# Designing a minibinder against a Spirosomataceae antitoxin

The binder covered a surface of mixed chemistry: a hydrophobic patch formed by the target's helices, bordered by lysines, an extended N-terminal segment and a loop bearing an aspartate. The target was a putative toxin-antitoxin system antitoxin component (TIGR02293 family) from Spirosomataceae, possibly one domain of it.

Target sequence: MKQPIVLTRLQNPLDLIELSRKGLSRAAVDLVAKKLSLSDREMARILNISERTFHRYTPDTQLDTSSTERLLKLMLLYQHGEEVFANLEDFKPWMRQSMRIFGDKSALDLLDTVTGFEWVDNVLSRIEFGTYS

Starting binder, 92 residues: SEAEELAKEFFPDEEDQEKFLEAVKELGDLDDDAEEKFEELAESMSLASFAAFFNRLRKIAKEEGNEELAEKLAEIEAKILFKLIFGEEEEE

A model of the two together, with the target as the first chain:
């Protein structure tokens, strides 16, 4: 599989900001949720949208700036996890595991906040460095 | 026309403008090539331009009362973005 060029560009803060402001569609959320094995309830919580409102969206409904940014950060987080764990299928269970470093919550439980996104990503970086002996 | 003005707004290269106009025509004709052309165009765009571009197309479709086209455009946008971010084909 060739490395996606867009991944590097999404790490550019100006591109992330501008794309978030333009907004992505509800259809994009469905594709991401399927790829990451996340339920509608989990996606709604991460995107900060009530579950009722989320289910009323049509495929062309445009997410607001905040929800779009959360969707993009979620994609980037899972890409980082995939790199660290060598594949997505090994990373997915890690995101759901209760861990003491996360106060006996899962990494996934923390993604309703910006701090949680940053914390989980920092832990992934530490795992990368921990492979050096 | 609106399509021609949009082409000039988002694509400085005349070859890309022509590809865009062909893709719009193919979308109306249910030709599978439309998605491929939009995908090729997206490779030369910034992500912000990509999102703005599809938002403008969806707005035009909604103003014309064509909700089916607006939904199809949203699906095309989502599929292209998914491939650009994850580097994968559509799911099975």
């Amino acid at each position: 599989m060739k490395q996606p060029i867009v991944l590097t560009r999404l790490q550019n803060p100006l591109d992330l900001i501008e794309l978030s402001r333009k907004g992505l569609s509800r259809a994009a959320v469905d594709l991401v949720a399927k790829k990451l094995s996340l339920s509608d309830r989990e996606m709604a919580r991460i995107l900060n949208i009530s579950e009722r409102t989320f289910h009323r969206y049509t495929p062309d409904t445009q997410l607001d700036t905040s929800s779009t940014e959360r969707l993009l950060k979620l994609m980037l987080l899972y890409q980082h996890g995939e790199e660290v764990f060598a594949n997505l299928e090994d990373f997915k269970p890690w995101m759901r595991q209760s861990m003491r470093i996360f106060g006996d919550k899962s990494a996934l439980d923390l993604l309703d906040t910006v701090t949680g996104f940053e914390w989980v990503d920092n832990v992934l970086s530490r795992i990368e460095f921990g492979t050096y002996s | 026309s609106e399509a021609e003005e949009l082409a000039k707004e988002f694509f400085p290269d005349e070859e890309d403008q022509e590809k865009f106009l062909e893709a719009v025509k193919e979308l109306g004709d249910l030709d599978d090539d439309a998605e491929e052309k939009f995908e090729e165009l997206a490779e030369s765009m910034s992500l912000a331009s990509f999102a703005a571009f599809f938002n403008r197309l969806r707005k035009i479709a909604k103003e014309e009362g064509n909700e089916e086209l607006a939904e199809k455009l949203a699906e095309i946008e989502a599929k292209i973005l998914f491939k650009l971010i994850f580097g994968e084909e559509e799911e099975e």

The binder faced this surface mainly with helices 4 and 5. Each trial placed mutations in the running best. All structures and effects on binding here are a model's informed guesses, and none was measured.

## Trial 1

K to R at position 79 and G to Y at position 87 seemed, in the prediction, to help binding, and both were kept. On helix 5, R79 settled against target L31, which the lysine had only grazed, while binder F82 gained target V32. Y87, in the final loop, merely brushed target P4 and Q79.

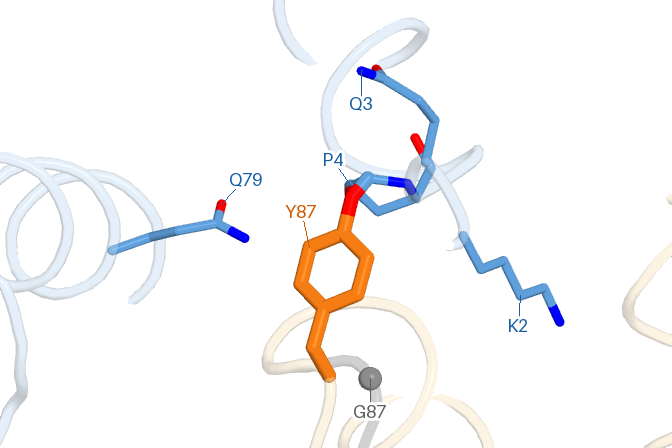
G to Y at position 87 near target P4 and Q79, with the old side chain gray, the new one orange and target residues blue. In every panel, a dashed line is a polar contact in that particular model; the text counts only contacts that most of the models share.

## Trial 2

After R to Q at position 58 and Y to V at position 87, the binder was predicted to bind much as before, so neither was kept. Q58, on helix 4, still skimmed target D60, and V87 lost the tyrosine's faint contacts, which apparently mattered little.

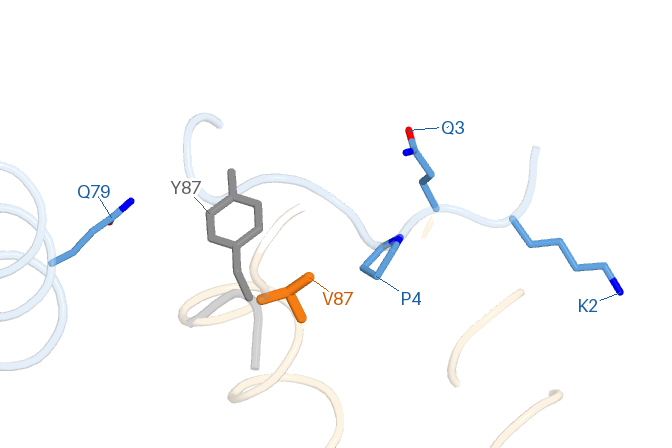
Y to V at position 87, with target P4 and Q79.

## Trial 3

With E to D at position 71 and A to G at position 78, predicted binding worsened, and both were dropped. D71 stayed against target P59, still near the like charge of target D60. A78 had nestled among target A27, A28 and L31, whereas glycine hardly reached them. Losing that methyl group, and some helix stability, was the likelier cause.

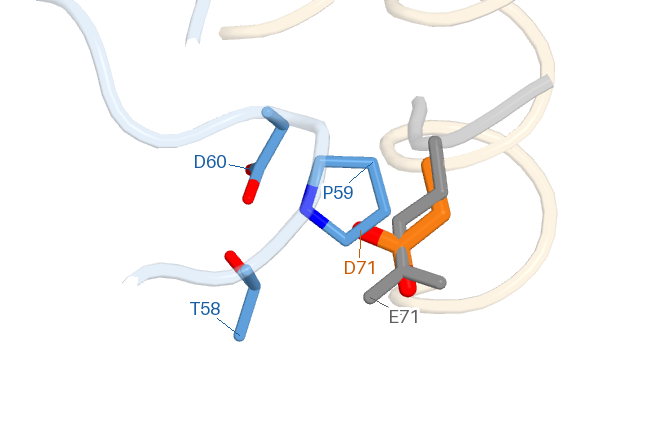
E to D at position 71, with target P59 and D60.

## Trial 4

E to R at position 43 and Y to F at position 87 made no real difference to predicted complex formation and were discarded. Position 43, on helix 3, had no lasting target contact with either charge. F87 only brushed target Q3, suggesting the tyrosine hydroxyl was dispensable.

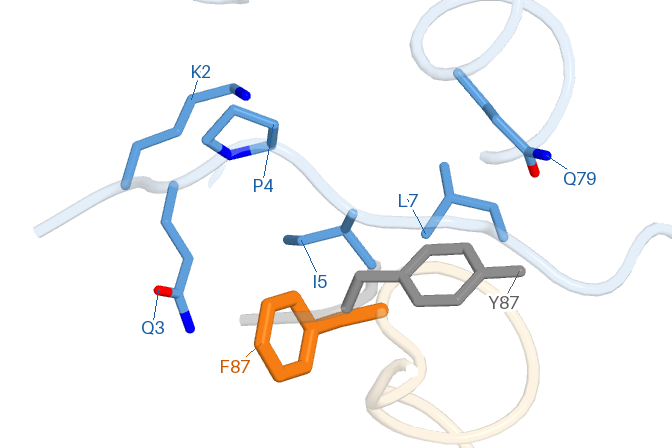
Y to F at position 87, with target Q3, P4 and Q79.

## Trial 5

S to T at position 46, Y to G at position 87 and E to G at position 88 left the modelled hold about as it was, and none was kept. Loop residue 46 still grazed target R9, and neither glycine engaged the target. Since restoring G87 cost nothing evident, R79 probably explained the first trial's gain.

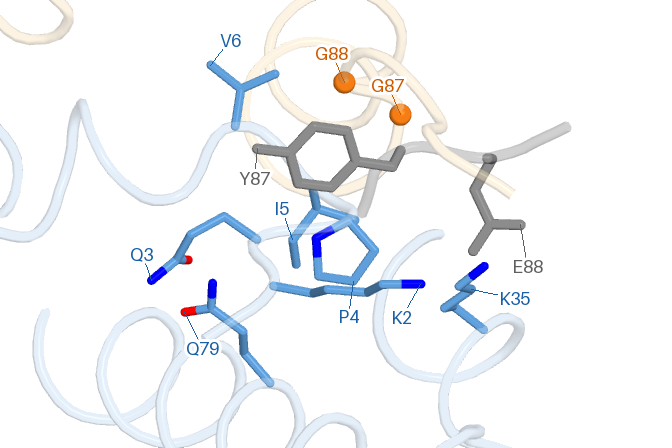
Y to G at position 87 and E to G at position 88, with target P4, K35 and Q79.

## Trial 6

A to D at position 52, E to Q at position 77 and F to V at position 82 appeared to help predicted binding, and all were carried forward. D52, on helix 4, retained the alanine's contact with target K22 and added a salt bridge, a plausible source of the gain. Q77 remained peripheral. The smaller V82 kept target L31 but gave up V32 and K35. Binder N55 and R58 also gained hydrogen bonds, so the credit could not be assigned.

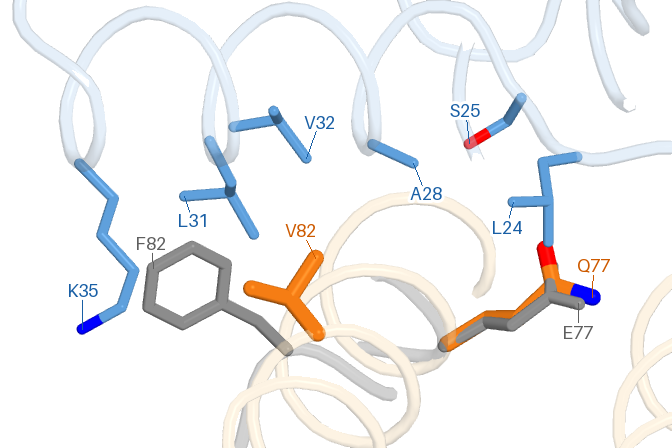
F to V at position 82 and E to Q at position 77, with target S25, L31, V32 and K35.

## Trial 7

After K to T at position 19 and F to M at position 86, the binder was predicted to bind more tightly, and both were kept. Position 19, on helix 2, lay off the interface. M86 held target M75 but shed the phenylalanine's contacts with target K35 and L36; a flexible chain may have fitted more comfortably. Binder R58 also gained a salt bridge to target D60.

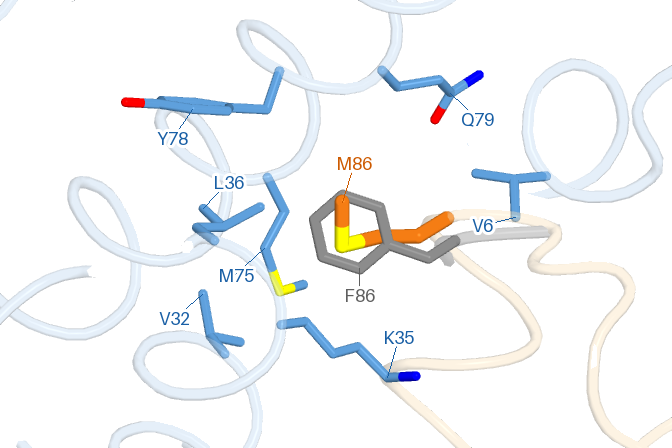
F to M at position 86, with target K35, L36 and M75.

## Trial 8

With N to Q at position 55 and E to Q at position 75, computed binding worsened, and neither survived. N55 had hydrogen-bonded to target Q62 and the backbone of target K22. The longer Q55 reached the backbone of target G23 as well, but lost the bond to Q62, while binder I85 left target L10. Those losses may have outweighed the gains. Position 75 stayed marginal.

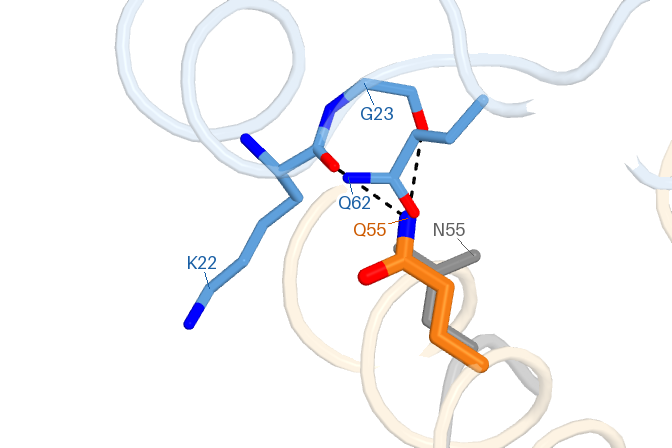
N to Q at position 55, with target K22, G23 and Q62.

## Trial 9

E to L at position 26 and R to V at position 58 brought a predicted gain in complex formation and joined the running best. Position 26 lay away from the target. V58 surrendered the arginine's salt bridge and hydrogen bonds at target D60 and Q62, though binder A74 regained contact with D60. The contacts did not explain the improvement.

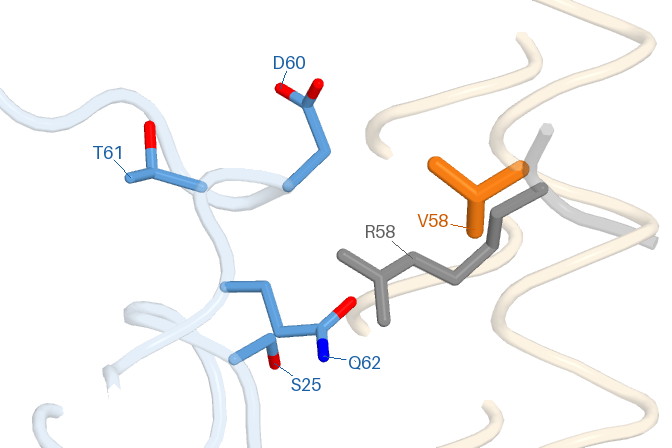
R to V at position 58, with target D60 and Q62.

## Trial 10

A to P at position 51 and K to L at position 62 left the modelled hold far looser, and both were rejected. P51 pressed closer to target L19 and K22 than alanine had, but proline lacks the backbone NH a helix needs and probably distorted helix 4. L62 also forfeited the salt bridge to target D60.

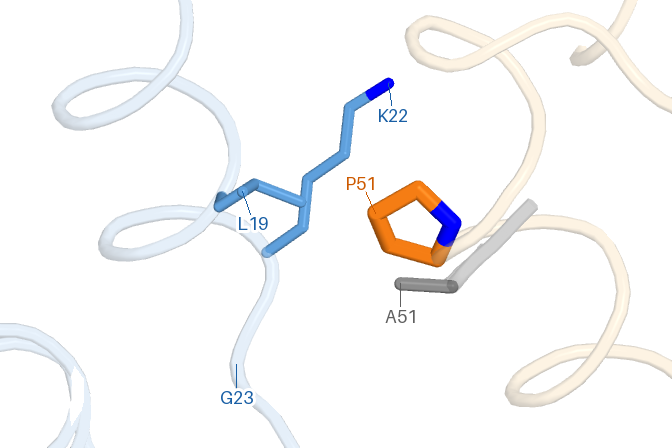
A to P at position 51, with target L19, K22 and G23.

## Trial 11

A to P at position 51, now with A to Q at position 70, seemed to hurt predicted binding badly, and both were dropped. The alanines had lightly touched the target, A70 at target D60, but the mutant could not be placed reliably. Two large losses sharing P51 pointed toward the proline.

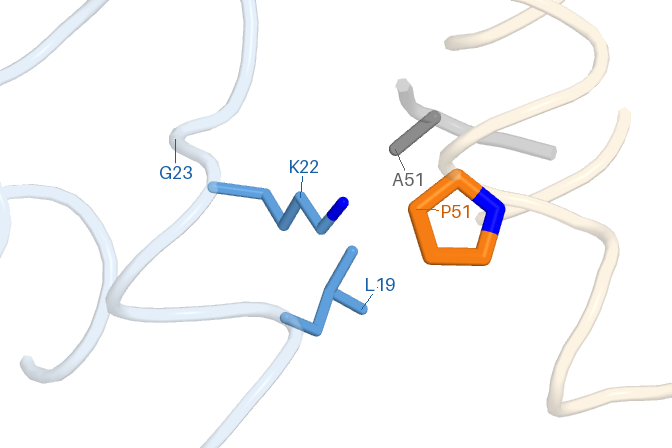
A to P at position 51, beside target L19, K22 and G23.

## Trial 12

After K to V at position 62 and Y to W at position 87, the binder was expected to bind about as before, and the running best stood. W87 only skimmed target Q79. V62 lost the salt bridge to target D60 at no evident cost, further implicating proline in trial 10.

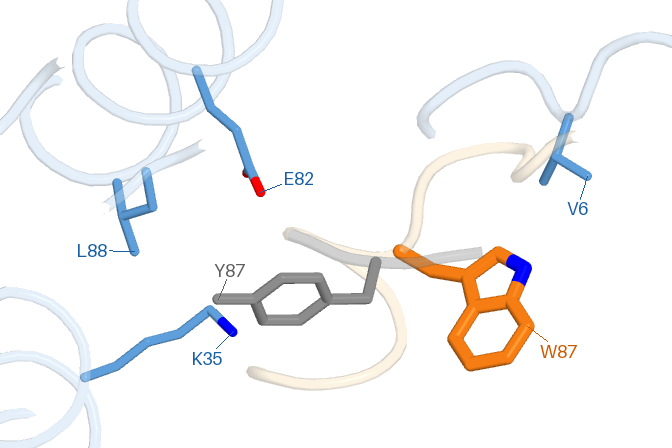
Y to W at position 87, with target V6 and K35.

## Trial 13

With A to F at position 78 and L to F at position 81, predicted binding worsened sharply, and both were discarded. A78 had sat snugly against target A27 and A28, and L81 had grazed target L24. No trustworthy complex emerged, perhaps because the rings held helix 5 off the surface.

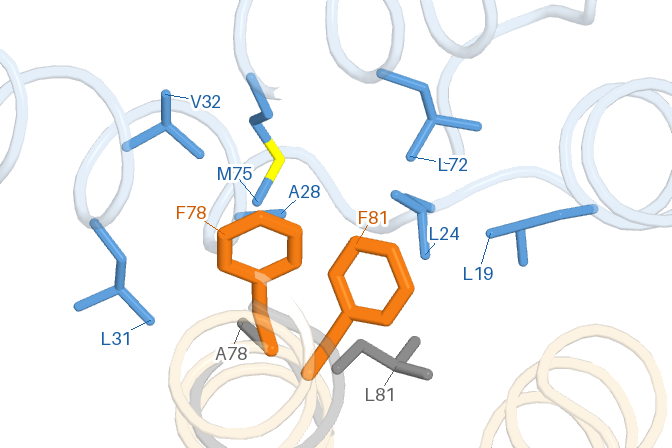
A to F at position 78 and L to F at position 81, with target L24, A28 and L31.

## Trial 14

M to E at position 45 and L to W at position 81 caused a large predicted loss in complex formation and were not kept. Loop residue 45 preserved its backbone hydrogen bond to target R9. W81 reached target L19 and L24, but binder V82 lost target V32. Bulk at 81 may again have displaced the helix, though the new charge at 45 could have contributed.

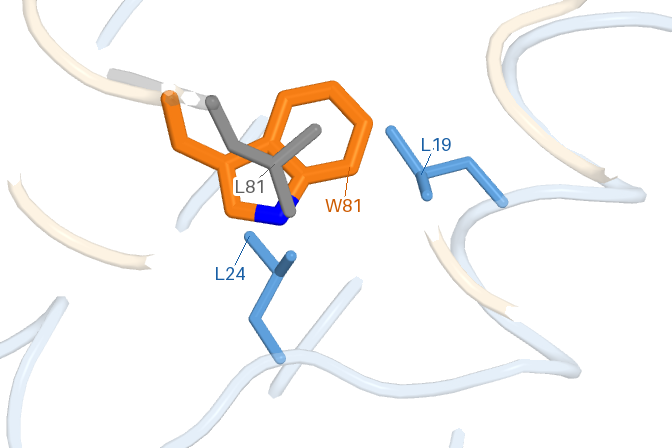
L to W at position 81, with target L19 and L24.

## Trial 15

Q to R at position 17 and D to P at position 32 left the modelled hold tighter, and both were kept. These positions, on helices 2 and 3, engaged no target residue before or after. Binder N55 regained a hydrogen bond to the backbone of target G23, possibly through a subtle change in the binder's fold.

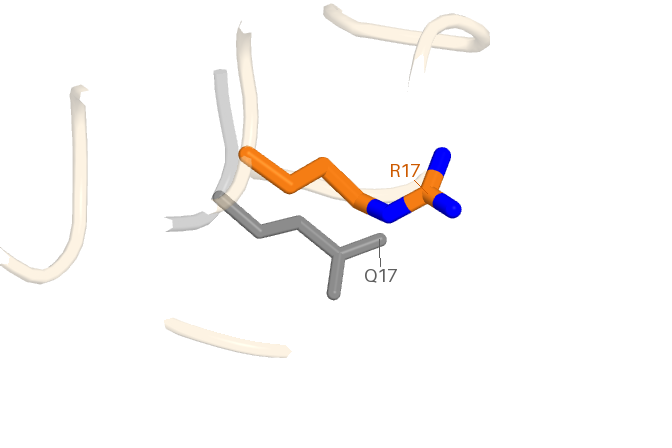
Q to R at position 17, with no target residue close enough to draw.

## Trial 16

E to L at position 35 and I to V at position 80 seemed to hurt predicted binding and were dropped. Neither position, on helices 3 and 5, held a target contact before or after, and the interface offered no explanation.

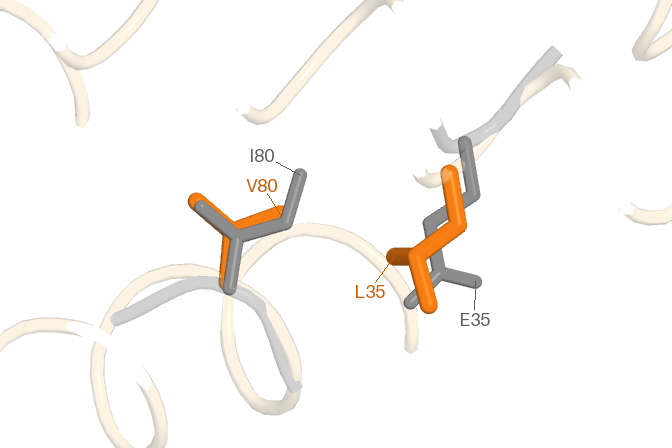
E to L at position 35 and I to V at position 80, with no target residue near enough to show.

## Trial 17

After S to T at position 46 and F to L at position 53, the binder was predicted to bind much as before, and neither was kept. T46 came just within reach of target R9, while position 53, on helix 4, stayed clear of the target.

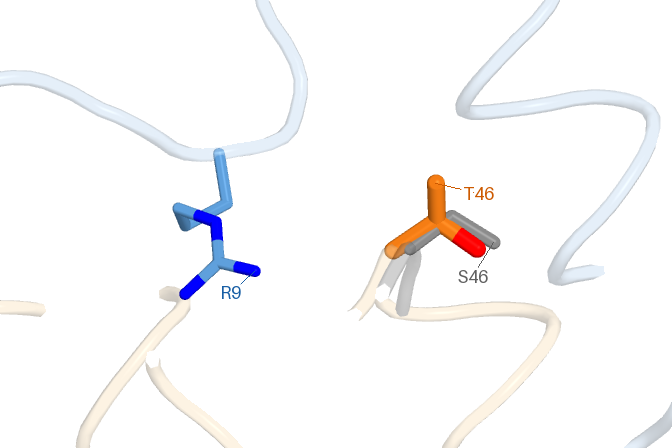
S to T at position 46, with target R9.

## What the target wants

The best design came from trial 15, with a confidently modelled interface and far better predicted binding than the start.

Final binder: SEAEELAKEFFPDEEDRETFLEAVKLLGDLDPDAEEKFEELAESMSLASFADFFNRLVKIAKEEGNEELAEKLAEIQARILVKLIMYEEEEE

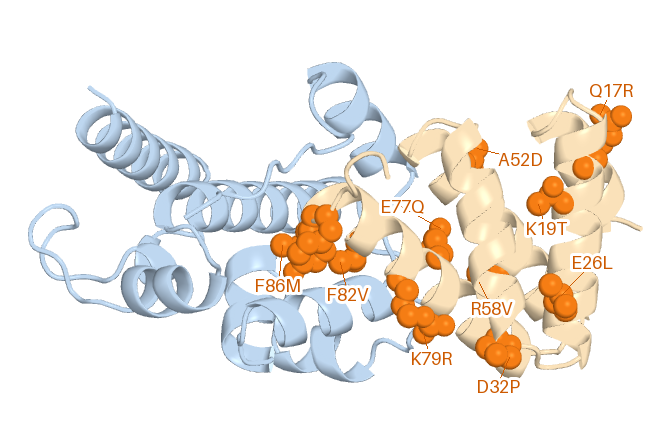
The final complex, with the target pale blue, the binder pale orange and side chains that differ from the start as orange spheres.

Most mutations were tested together, so individual preferences remain inferences. On binder helix 5, the predictions favor a closely fitting, largely nonpolar face: alanine at 78 against target A27 and A28, arginine's long chain at 79 along target L31, and moderately sized V82, I85 and M86 around target M75. Binder L47 extends that face to target L10 and L19.

On helix 4, they favor an acid at 52 to pair with target K22, and asparagine at 55 to bond with the neighboring target backbone. Salt bridges to target D60 from 58 or 62 appeared optional, and position 87 tolerated many side chains, although Y87 reached target K35 in the final model.

The predictions argue against proline at 51, glycine or a large ring at 78, aromatic bulk at 81 and, more tentatively, a longer side chain at 55.